Biochemist: A proline sits exposed on one helix of our target, a transporter substrate-binding domain-containing protein from Shewanella, and an 89-residue minibinder is modelled against it.

The target sequence: MSQQTVAEGYHFVGVEGSSIQNIGKLVFQQLCIEQQLNCDVEMLPAPRAERSMVASQAVGEVMRVWSYGEEHPTFIRVPTSYYSVKTAVYVRTGSNINVQTSADLKGLTIGVLEGVKHSQNLAIEAKSVIKASTPEQLVNLLTRKRVDAIVSSYVDGKATIAAMNADKTVELSAVTDTHPVYIYIHPNHAELAPIIDNTINKLMASGEMNNIILEAESNSF

The starting binder: MSQQEIDRKKIEAMAELAAAIKKVDESTKDALLNRVKSIGQKYLDSGLPKQGSQLYSNALAVAEDFAPPEFVEELKKLWEDFKKKVAAQ

Modelled complex:
């Protein structure tokens, strides 16, 4: 005699240690509420989140840039973007290093956070790259003069600098790029992609998505 | 047609195909293979070879987890044929 199981849960992943990823988690959780889906979101180091998708252990990821789908053609990008990540370059105050575009990174040693694609993509132009495991390590590379500049998301960099009381030592050089971000679905759960996409479009059309995003931002900084 | 509209139609088609692949059996195998081939050909005829390649790649990923081995092998053959058609353009 088979037992009736409780409604299945959908295991999603996000990248730990990022205020922007936490925004993605909170927005995604609200999408699941709108659809009465039982979802959990596990926040993992970026390489582990990626591996959980490759190993068919996660149903999806809450937030990745467009190019992630080019690296993983089998992952299904939900086509409506719900948020954007700004790529930012931070330098030491008074260093005379001025970065406005990726071309200005030539000749520099650059710090990036491991597994964050938009930052690693920008850093391709750099002379050398040092990868940090945590946002705090990334800022420390800069304040300890191990790198000439660091690349992160604008909001993560700003929040980490503030939390470390480094705002007089570290300053923004530029926002170099703005990248729409997307939910990605494992192909074994392809049926979720149109459901999630329709929910995003509905909430955007009604204006409710803006309120969801503002609440998620308020709870992530 | 906008890129967002193309992407929306792609995820709708993939959702329908994934459901069919998960249920494939001997009586539905040939019809499903022909359906995949037809959708891929429509992408190719519409100048969308990347969307066709994505269709086959995603269909194979689902089939490897849920479908009989002979369906997987037939699908691989269809994808190789599709790749040849793309290269001939």
């Amino acid at each position: 005699m088979s037992q009736q199981t409780v409604a299945e849960g959908y295991h999603f992943v996000g990248v730990e240690g990022s205020s922007i990823q936490n925004i993605g988690k909170l927005v995604f959780q609200q999408l699941c509420i709108e659809q009465q889906l039982n979802c959990d979101v596990e926040m993992l180091p970026a390489p582990r989140a990626e591996r959980s998708m490759v190993a068919s252990q996660a149903v999806g990821e809450v937030m990745r840039v467009w190019s992630y789908g080019e690296e993983h053609p089998t992952f299904i990008r939900v086509p409506t973007s719900y948020y954007s990540v700004k790529t930012a370059v931070y330098v030491r105050t008074g260093s005379n290093i001025n970065v406005q575009t990726s071309a200005d990174l030539k000749g520099l040693t650059i710090g990036v956070l491991e597994g964050v694609k938009h930052s690693q993509n920008l850093a391709i132009e750099a002379k050398s790259v040092i990868k940090a495991s945590t946002p705090e390590q990334l800022v420390n590379l800069l304040t300890r003069k191990r790198v000439d500049a660091i690349v992160s998301s604008y909001v993560d960099g700003k929040a980490t600098i503030a939390a470390m009381n480094a705002d007089k030592t570290v300053e923004l050089s530029a926002v170099t790029d703005t990248h729409p971000v997307y939910i990605y679905i494992h192909p074994n759960h392809a049926e979720l992609a149109p459901i999630i996409d329709n929910t995003i479009n509905k909430l955007m059309a009604s204006g409710e998505m803006n309120n969801i995003i503002l609440e998620a931002e308020s709870n992530s900084f | 047609m906008s890129q967002q509209e193309i992407d929306r139609k792609k995820i709708e088609a993939m959702a329908e195909l994934a459901a069919a692949i998960k249920k494939v059996d001997e009586s539905t195998k040939d019809a499903l293979l022909n359906r995949v081939k037809s959708i891929g050909q429509k992408y190719l005829d519409s100048g969308l070879p990347k969307q066709g390649s994505q269709l086959y790649s995603n269909a194979l990923a689902v089939a490897e987890d849920f479908a009989p081995p002979e369906f997987v092998e037939e699908l691989k053959k269809l994808w190789e044929d599709f790749k040849k058609k793309v290269a001939a353009q």

How does the binder sit?

Structural biologist: Its first helix crosses that proline, target P194, while its third lies along the target loops carrying P73 and N188. Every structure and binding effect here, however believable, is computed rather than measured.

Biochemist: Take D7T/E12L. Binder D7 rests against target P79, and binder E12 grazes P194.

Structural biologist: Computed binding goes down sharply, leaving no reliable pose. Two acids vanish from the first helix together, so neither edit can be singled out.

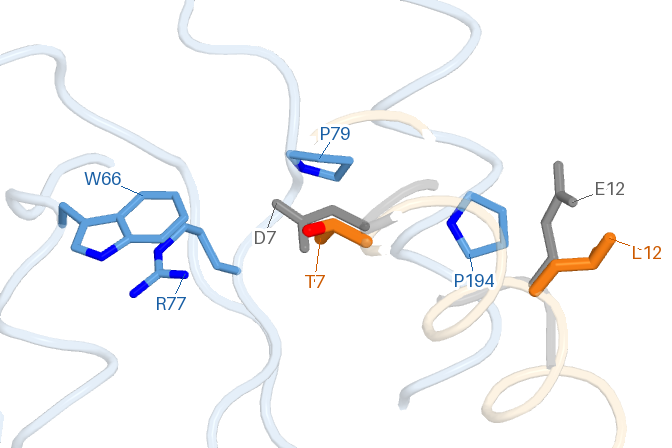
D7T/E12L near target P79 and P194, with old side chains gray, new ones orange and target residues blue. Only one of the repeated predictions is pictured each time, with dashes for its possible hydrogen bonds; a bond that most other predictions lack is treated as absent in the text.

Biochemist: What about Q4E? Binder Q4 hydrogen-bonds to target T80.

Structural biologist: The prediction hardly moves. E4 finds no lasting partner, and binder D65 stops leaning on target N188, so the T80 bond looks dispensable.

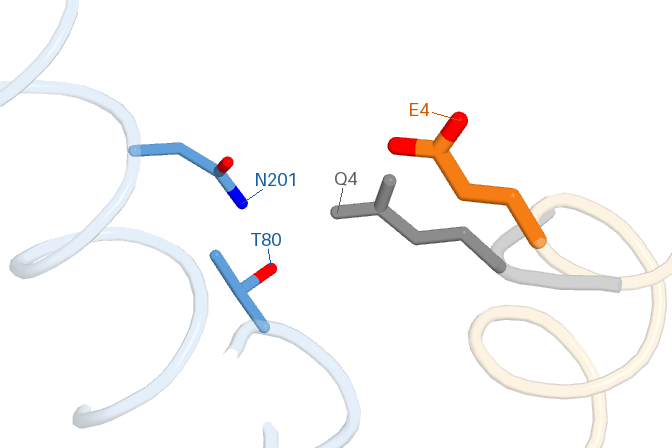
Q4E beside target T80 and N201.

Biochemist: And R8K/F66E? Binder R8 forms a salt bridge with target D197, and F66 lies against target N188.

Structural biologist: A large predicted loss, with no dependable placement. Lysine keeps the charge but lacks arginine's forked hydrogen-bonding tip, while glutamate replaces an aromatic ring with an acid. Either could be responsible.

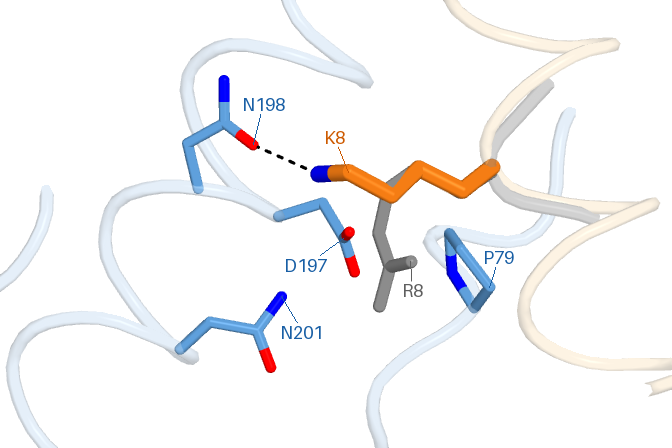
R8K near target D197, N198 and N201.

Biochemist: Q54A/F66Y changes that ring too, along with binder Q54, which touches target P73 and hydrogen-bonds to its backbone.

Structural biologist: Computed binding is about level. Neither new residue holds a steady target contact, and D65 again stops leaning on N188. Those contacts seem expendable, at least in this combination.

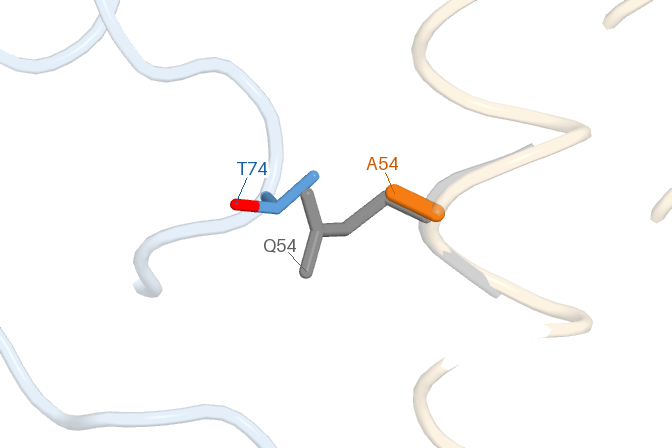
Q54A near target T74, with the old binder superimposed on the new pose.

Biochemist: What does A15S do? Binder A15 sits against target P194.

Structural biologist: It sends computed binding far down, and the pose becomes uncertain. A hydroxyl probably suits the nonpolar proline ring poorly, and serine also favors helices less than alanine does.

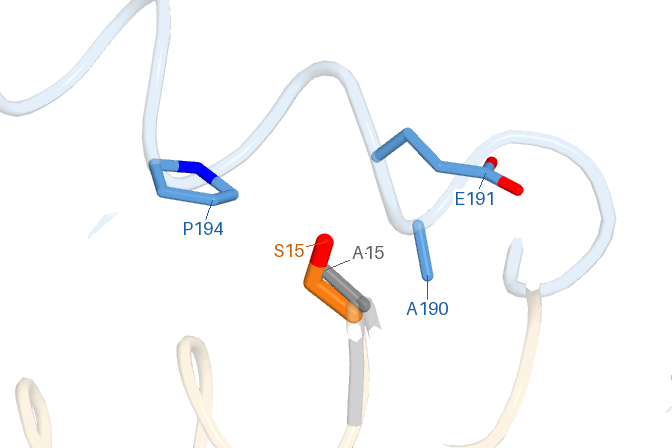
A15S beside target A190, E191 and P194.

Biochemist: How about A18E, where the binder's alanine just brushes target P187 and A190?

Structural biologist: The predicted loss is large, and no convincing pose emerges. Glutamate may be too long for that gap, and it would bring negative charge near target E191.

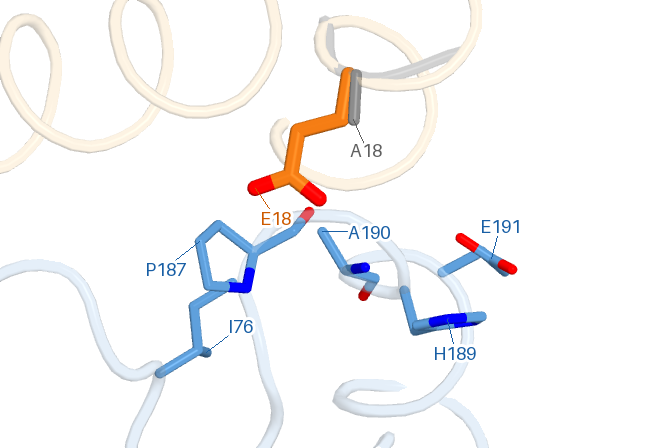
A18E near target P187, A190 and E191, with the variant superimposed on the earlier pose.

Biochemist: Consider D65S. Binder D65 leans on target N188 and hydrogen-bonds to it.

Structural biologist: Computed binding goes up, and this becomes the working design. S65 keeps the hydrogen bond with less side-chain contact, while binder Q54 eases off target P73. A small neutral hydroxyl may make that bond without the cost of stripping water from an acid.

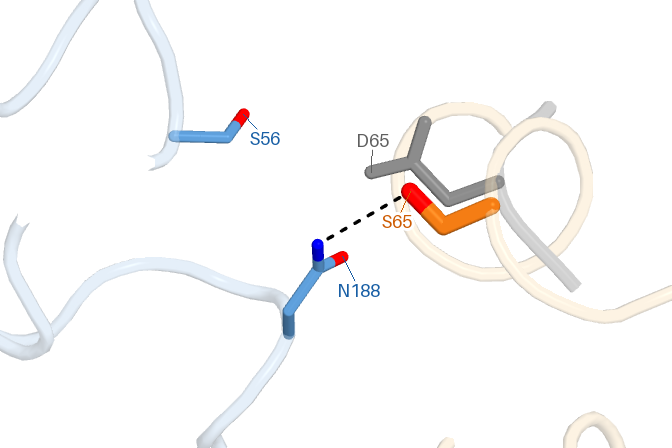
D65S with target S56 and N188.

Biochemist: On that background, what about F66Q, replacing the ring that touches target N188?

Structural biologist: A steep predicted loss, without a trustworthy pose. Tyrosine was tolerated alongside Q54A despite losing that contact, so I suspect the aromatic ring matters by supporting the binder's own structure.

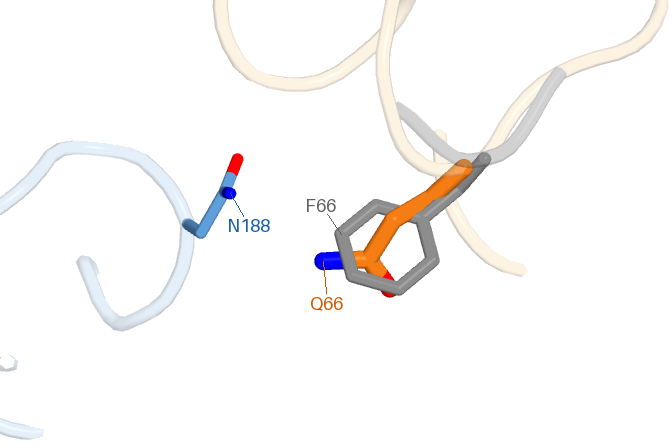
F66Q beside target N188.

Biochemist: Then I11E/A15Y. Binder I11 nestles among target I76, P79, A193, P194 and D197, and A15 meets P194.

Structural biologist: Computed binding goes down a long way, and the binder has no settled position. A charge enters a largely nonpolar patch beside an acid, and a bulky ring enters a close contact. Both are plausible causes.

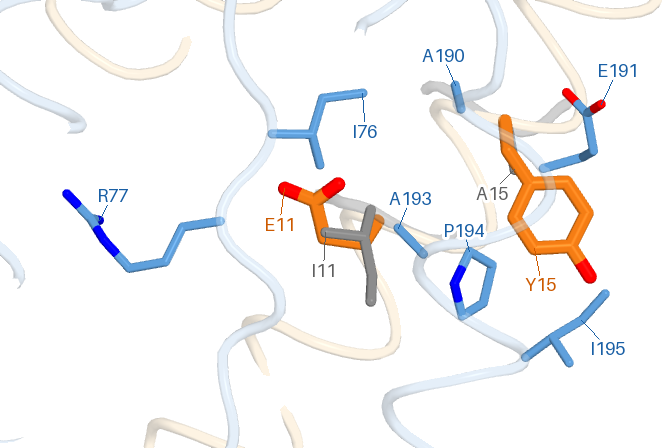
I11E/A15Y near target I76, A193 and P194, with the variant superimposed on the earlier pose.

Biochemist: What happens with I11V in that same patch?

Structural biologist: Essentially no predicted change, so isoleucine stays. Valine still meets target P79, A193 and P194 but no longer reaches I76 or D197. The nonpolar center of the contact appears sufficient.

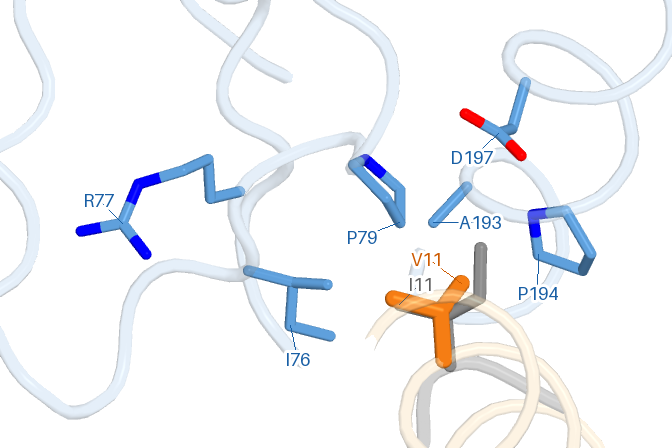
I11V among target I76, P79, A193, P194 and D197.

Biochemist: And M14F? Binder M14 rests on target I76.

Structural biologist: That brings a predicted loss, even though phenylalanine keeps I76 and adds target A190. The contacts don't explain it, though a rigid ring may fit less comfortably than flexible methionine.

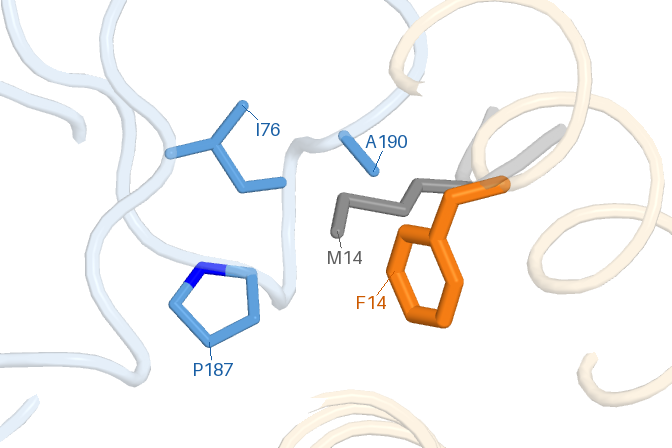
M14F near target I76, P187 and A190.

Biochemist: How does I11T fare, back in the patch around target P79, A193 and P194?

Structural biologist: Computed binding goes down heavily, with no credible pose. Threonine is shaped much like the tolerated valine but has a hydroxyl in place of a methyl, so polarity is the likely problem.

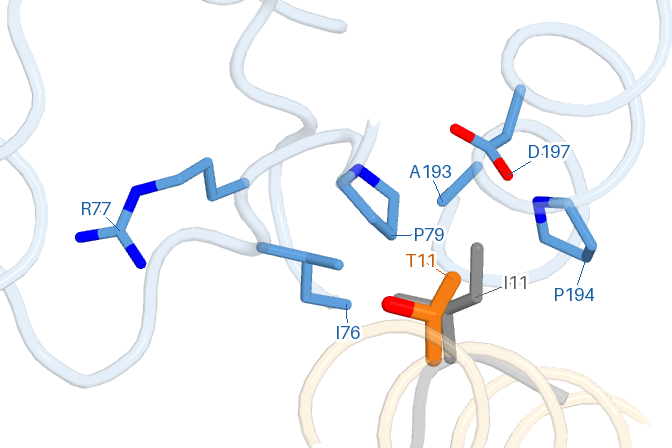
I11T among target I76, P79, A193, P194 and D197.

Biochemist: Take A15Q/K22L. Binder A15 touches P194, while K22 hydrogen-bonds to the target's N188 backbone and pairs with E191.

Structural biologist: The result is a large predicted loss and an unresolved pose. Leucine can make neither of lysine's polar interactions, and glutamine may crowd the proline. Their effects can't be separated.

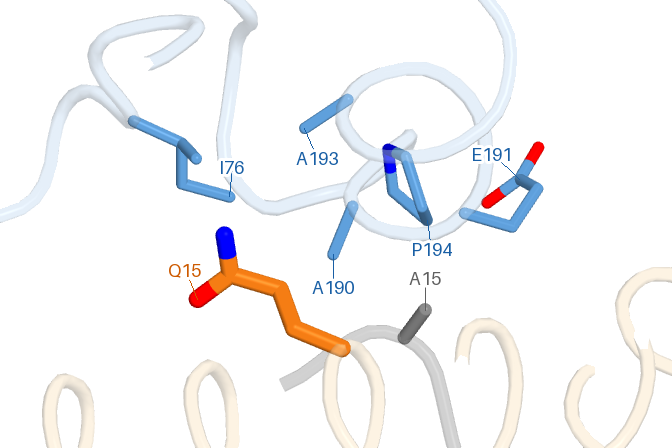
A15Q near target A190, E191 and P194.

Biochemist: What of Q54E/S57A? In the working design, binder Q54 only skims target P73, and S57 skims T74.

Structural biologist: A predicted gain, so both edits join D65S in the working design. The new residues touch those same partners just as lightly, leaving the gain unexplained by contacts. Alanine might steady the helix, but neither edit is tested alone.

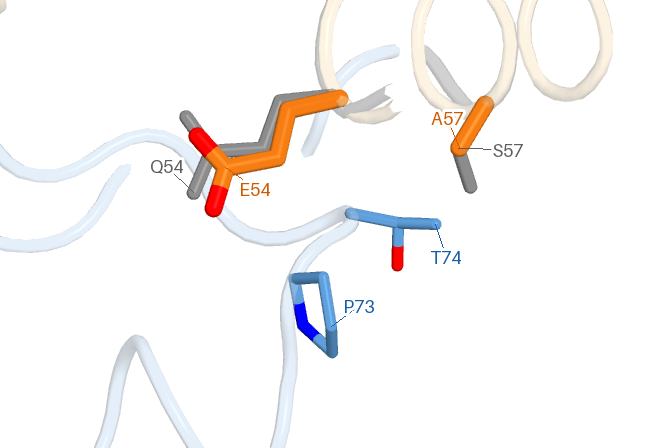
Q54E/S57A beside target P73 and T74.

Biochemist: Now N58Y. Binder N58 lies against target T74 and hydrogen-bonds to its backbone.

Structural biologist: Down goes computed binding, by a wide margin, and the pose is in doubt. Tyrosine gives up the amide, and its ring is probably too bulky against this loop.

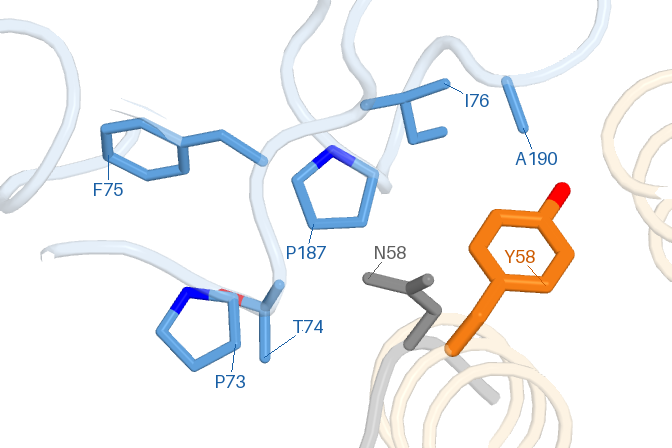
N58Y near target P73, T74, F75 and I76.

Biochemist: And K22R, at the binder lysine that engages target E191 and the N188 backbone?

Structural biologist: Computed binding goes down, so lysine stays. Arginine makes the same salt bridge and backbone bond, which leaves the loss without a clear cause. Keeping the charge is apparently not enough.

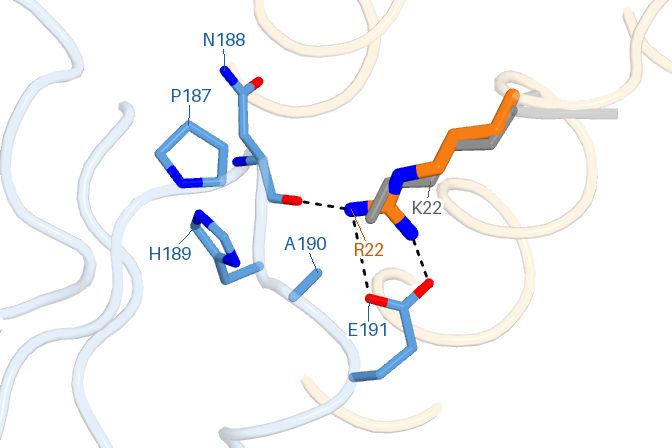
K22R beside target N188 and E191.

Biochemist: What about N58Q, changing the asparagine that touches target T74 and bonds to its backbone?

Structural biologist: It gives a predicted gain and enters the working design. Q58 hydrogen-bonds to the backbones of target P73 and F75 and lies against T74 and I76. Elsewhere, binder E12 settles onto P194 and I11 lets go of I76. The extra methylene probably lets the amide reach better-placed backbone partners.

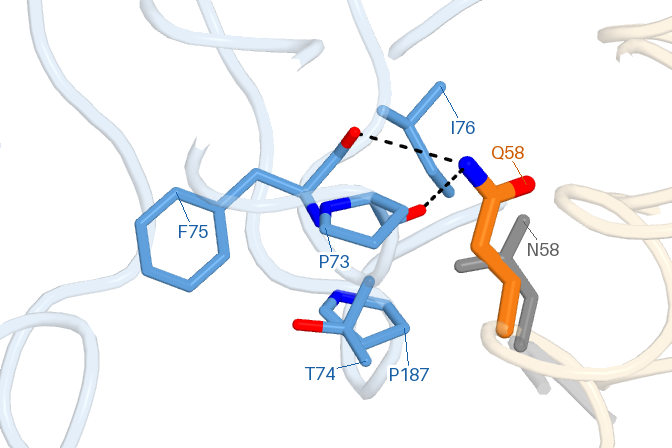
N58Q with target P73, T74, F75 and I76.

Biochemist: Which design comes out best overall?

Structural biologist: The one carrying Q54E/S57A/N58Q/D65S, with a large predicted gain over the start and a confidently modelled interface.

Its sequence: MSQQEIDRKKIEAMAELAAAIKKVDESTKDALLNRVKSIGQKYLDSGLPKQGSELYAQALAVAESFAPPEFVEELKKLWEDFKKKVAAQ

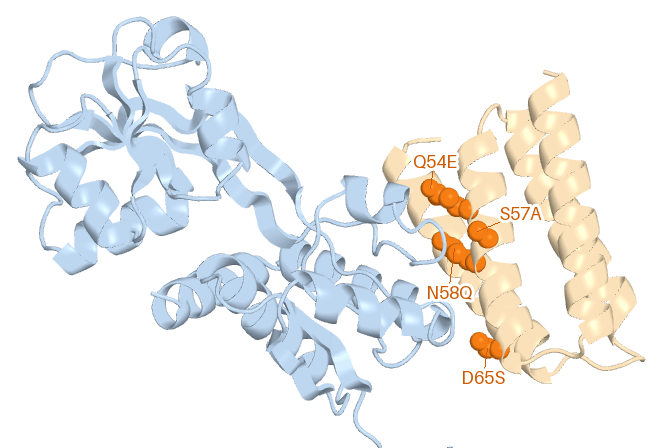
The final complex, with the target pale blue, the binder pale orange and side chains that differ from the start as orange spheres.

Biochemist: So what does this target want from a binder?

Structural biologist: The predictions favor a close, nonpolar fit around target P194: isoleucine or valine at binder position 11 and alanine at 15, with alanine at 18 and methionine at 14 nearby. Flanking these, the best model pairs binder R8 with target D197 and K22 with E191, where lysine is preferred to arginine.

On the binder's third helix, they favor glutamine at 58 to bond with the target's loop backbone, serine at 65 for N188, and an aromatic ring at 66. E54 and A57 are favored as a pair. In the final model, binder A57 meets target P73, A61 and V62 cover P187, and K50 pairs with E70, though positions 50, 61 and 62 are untested.

The predictions argue against polar side chains at 11 and 15, glutamate at 18, aromatic rings at 14 and 58, and glutamine in place of the ring at 66.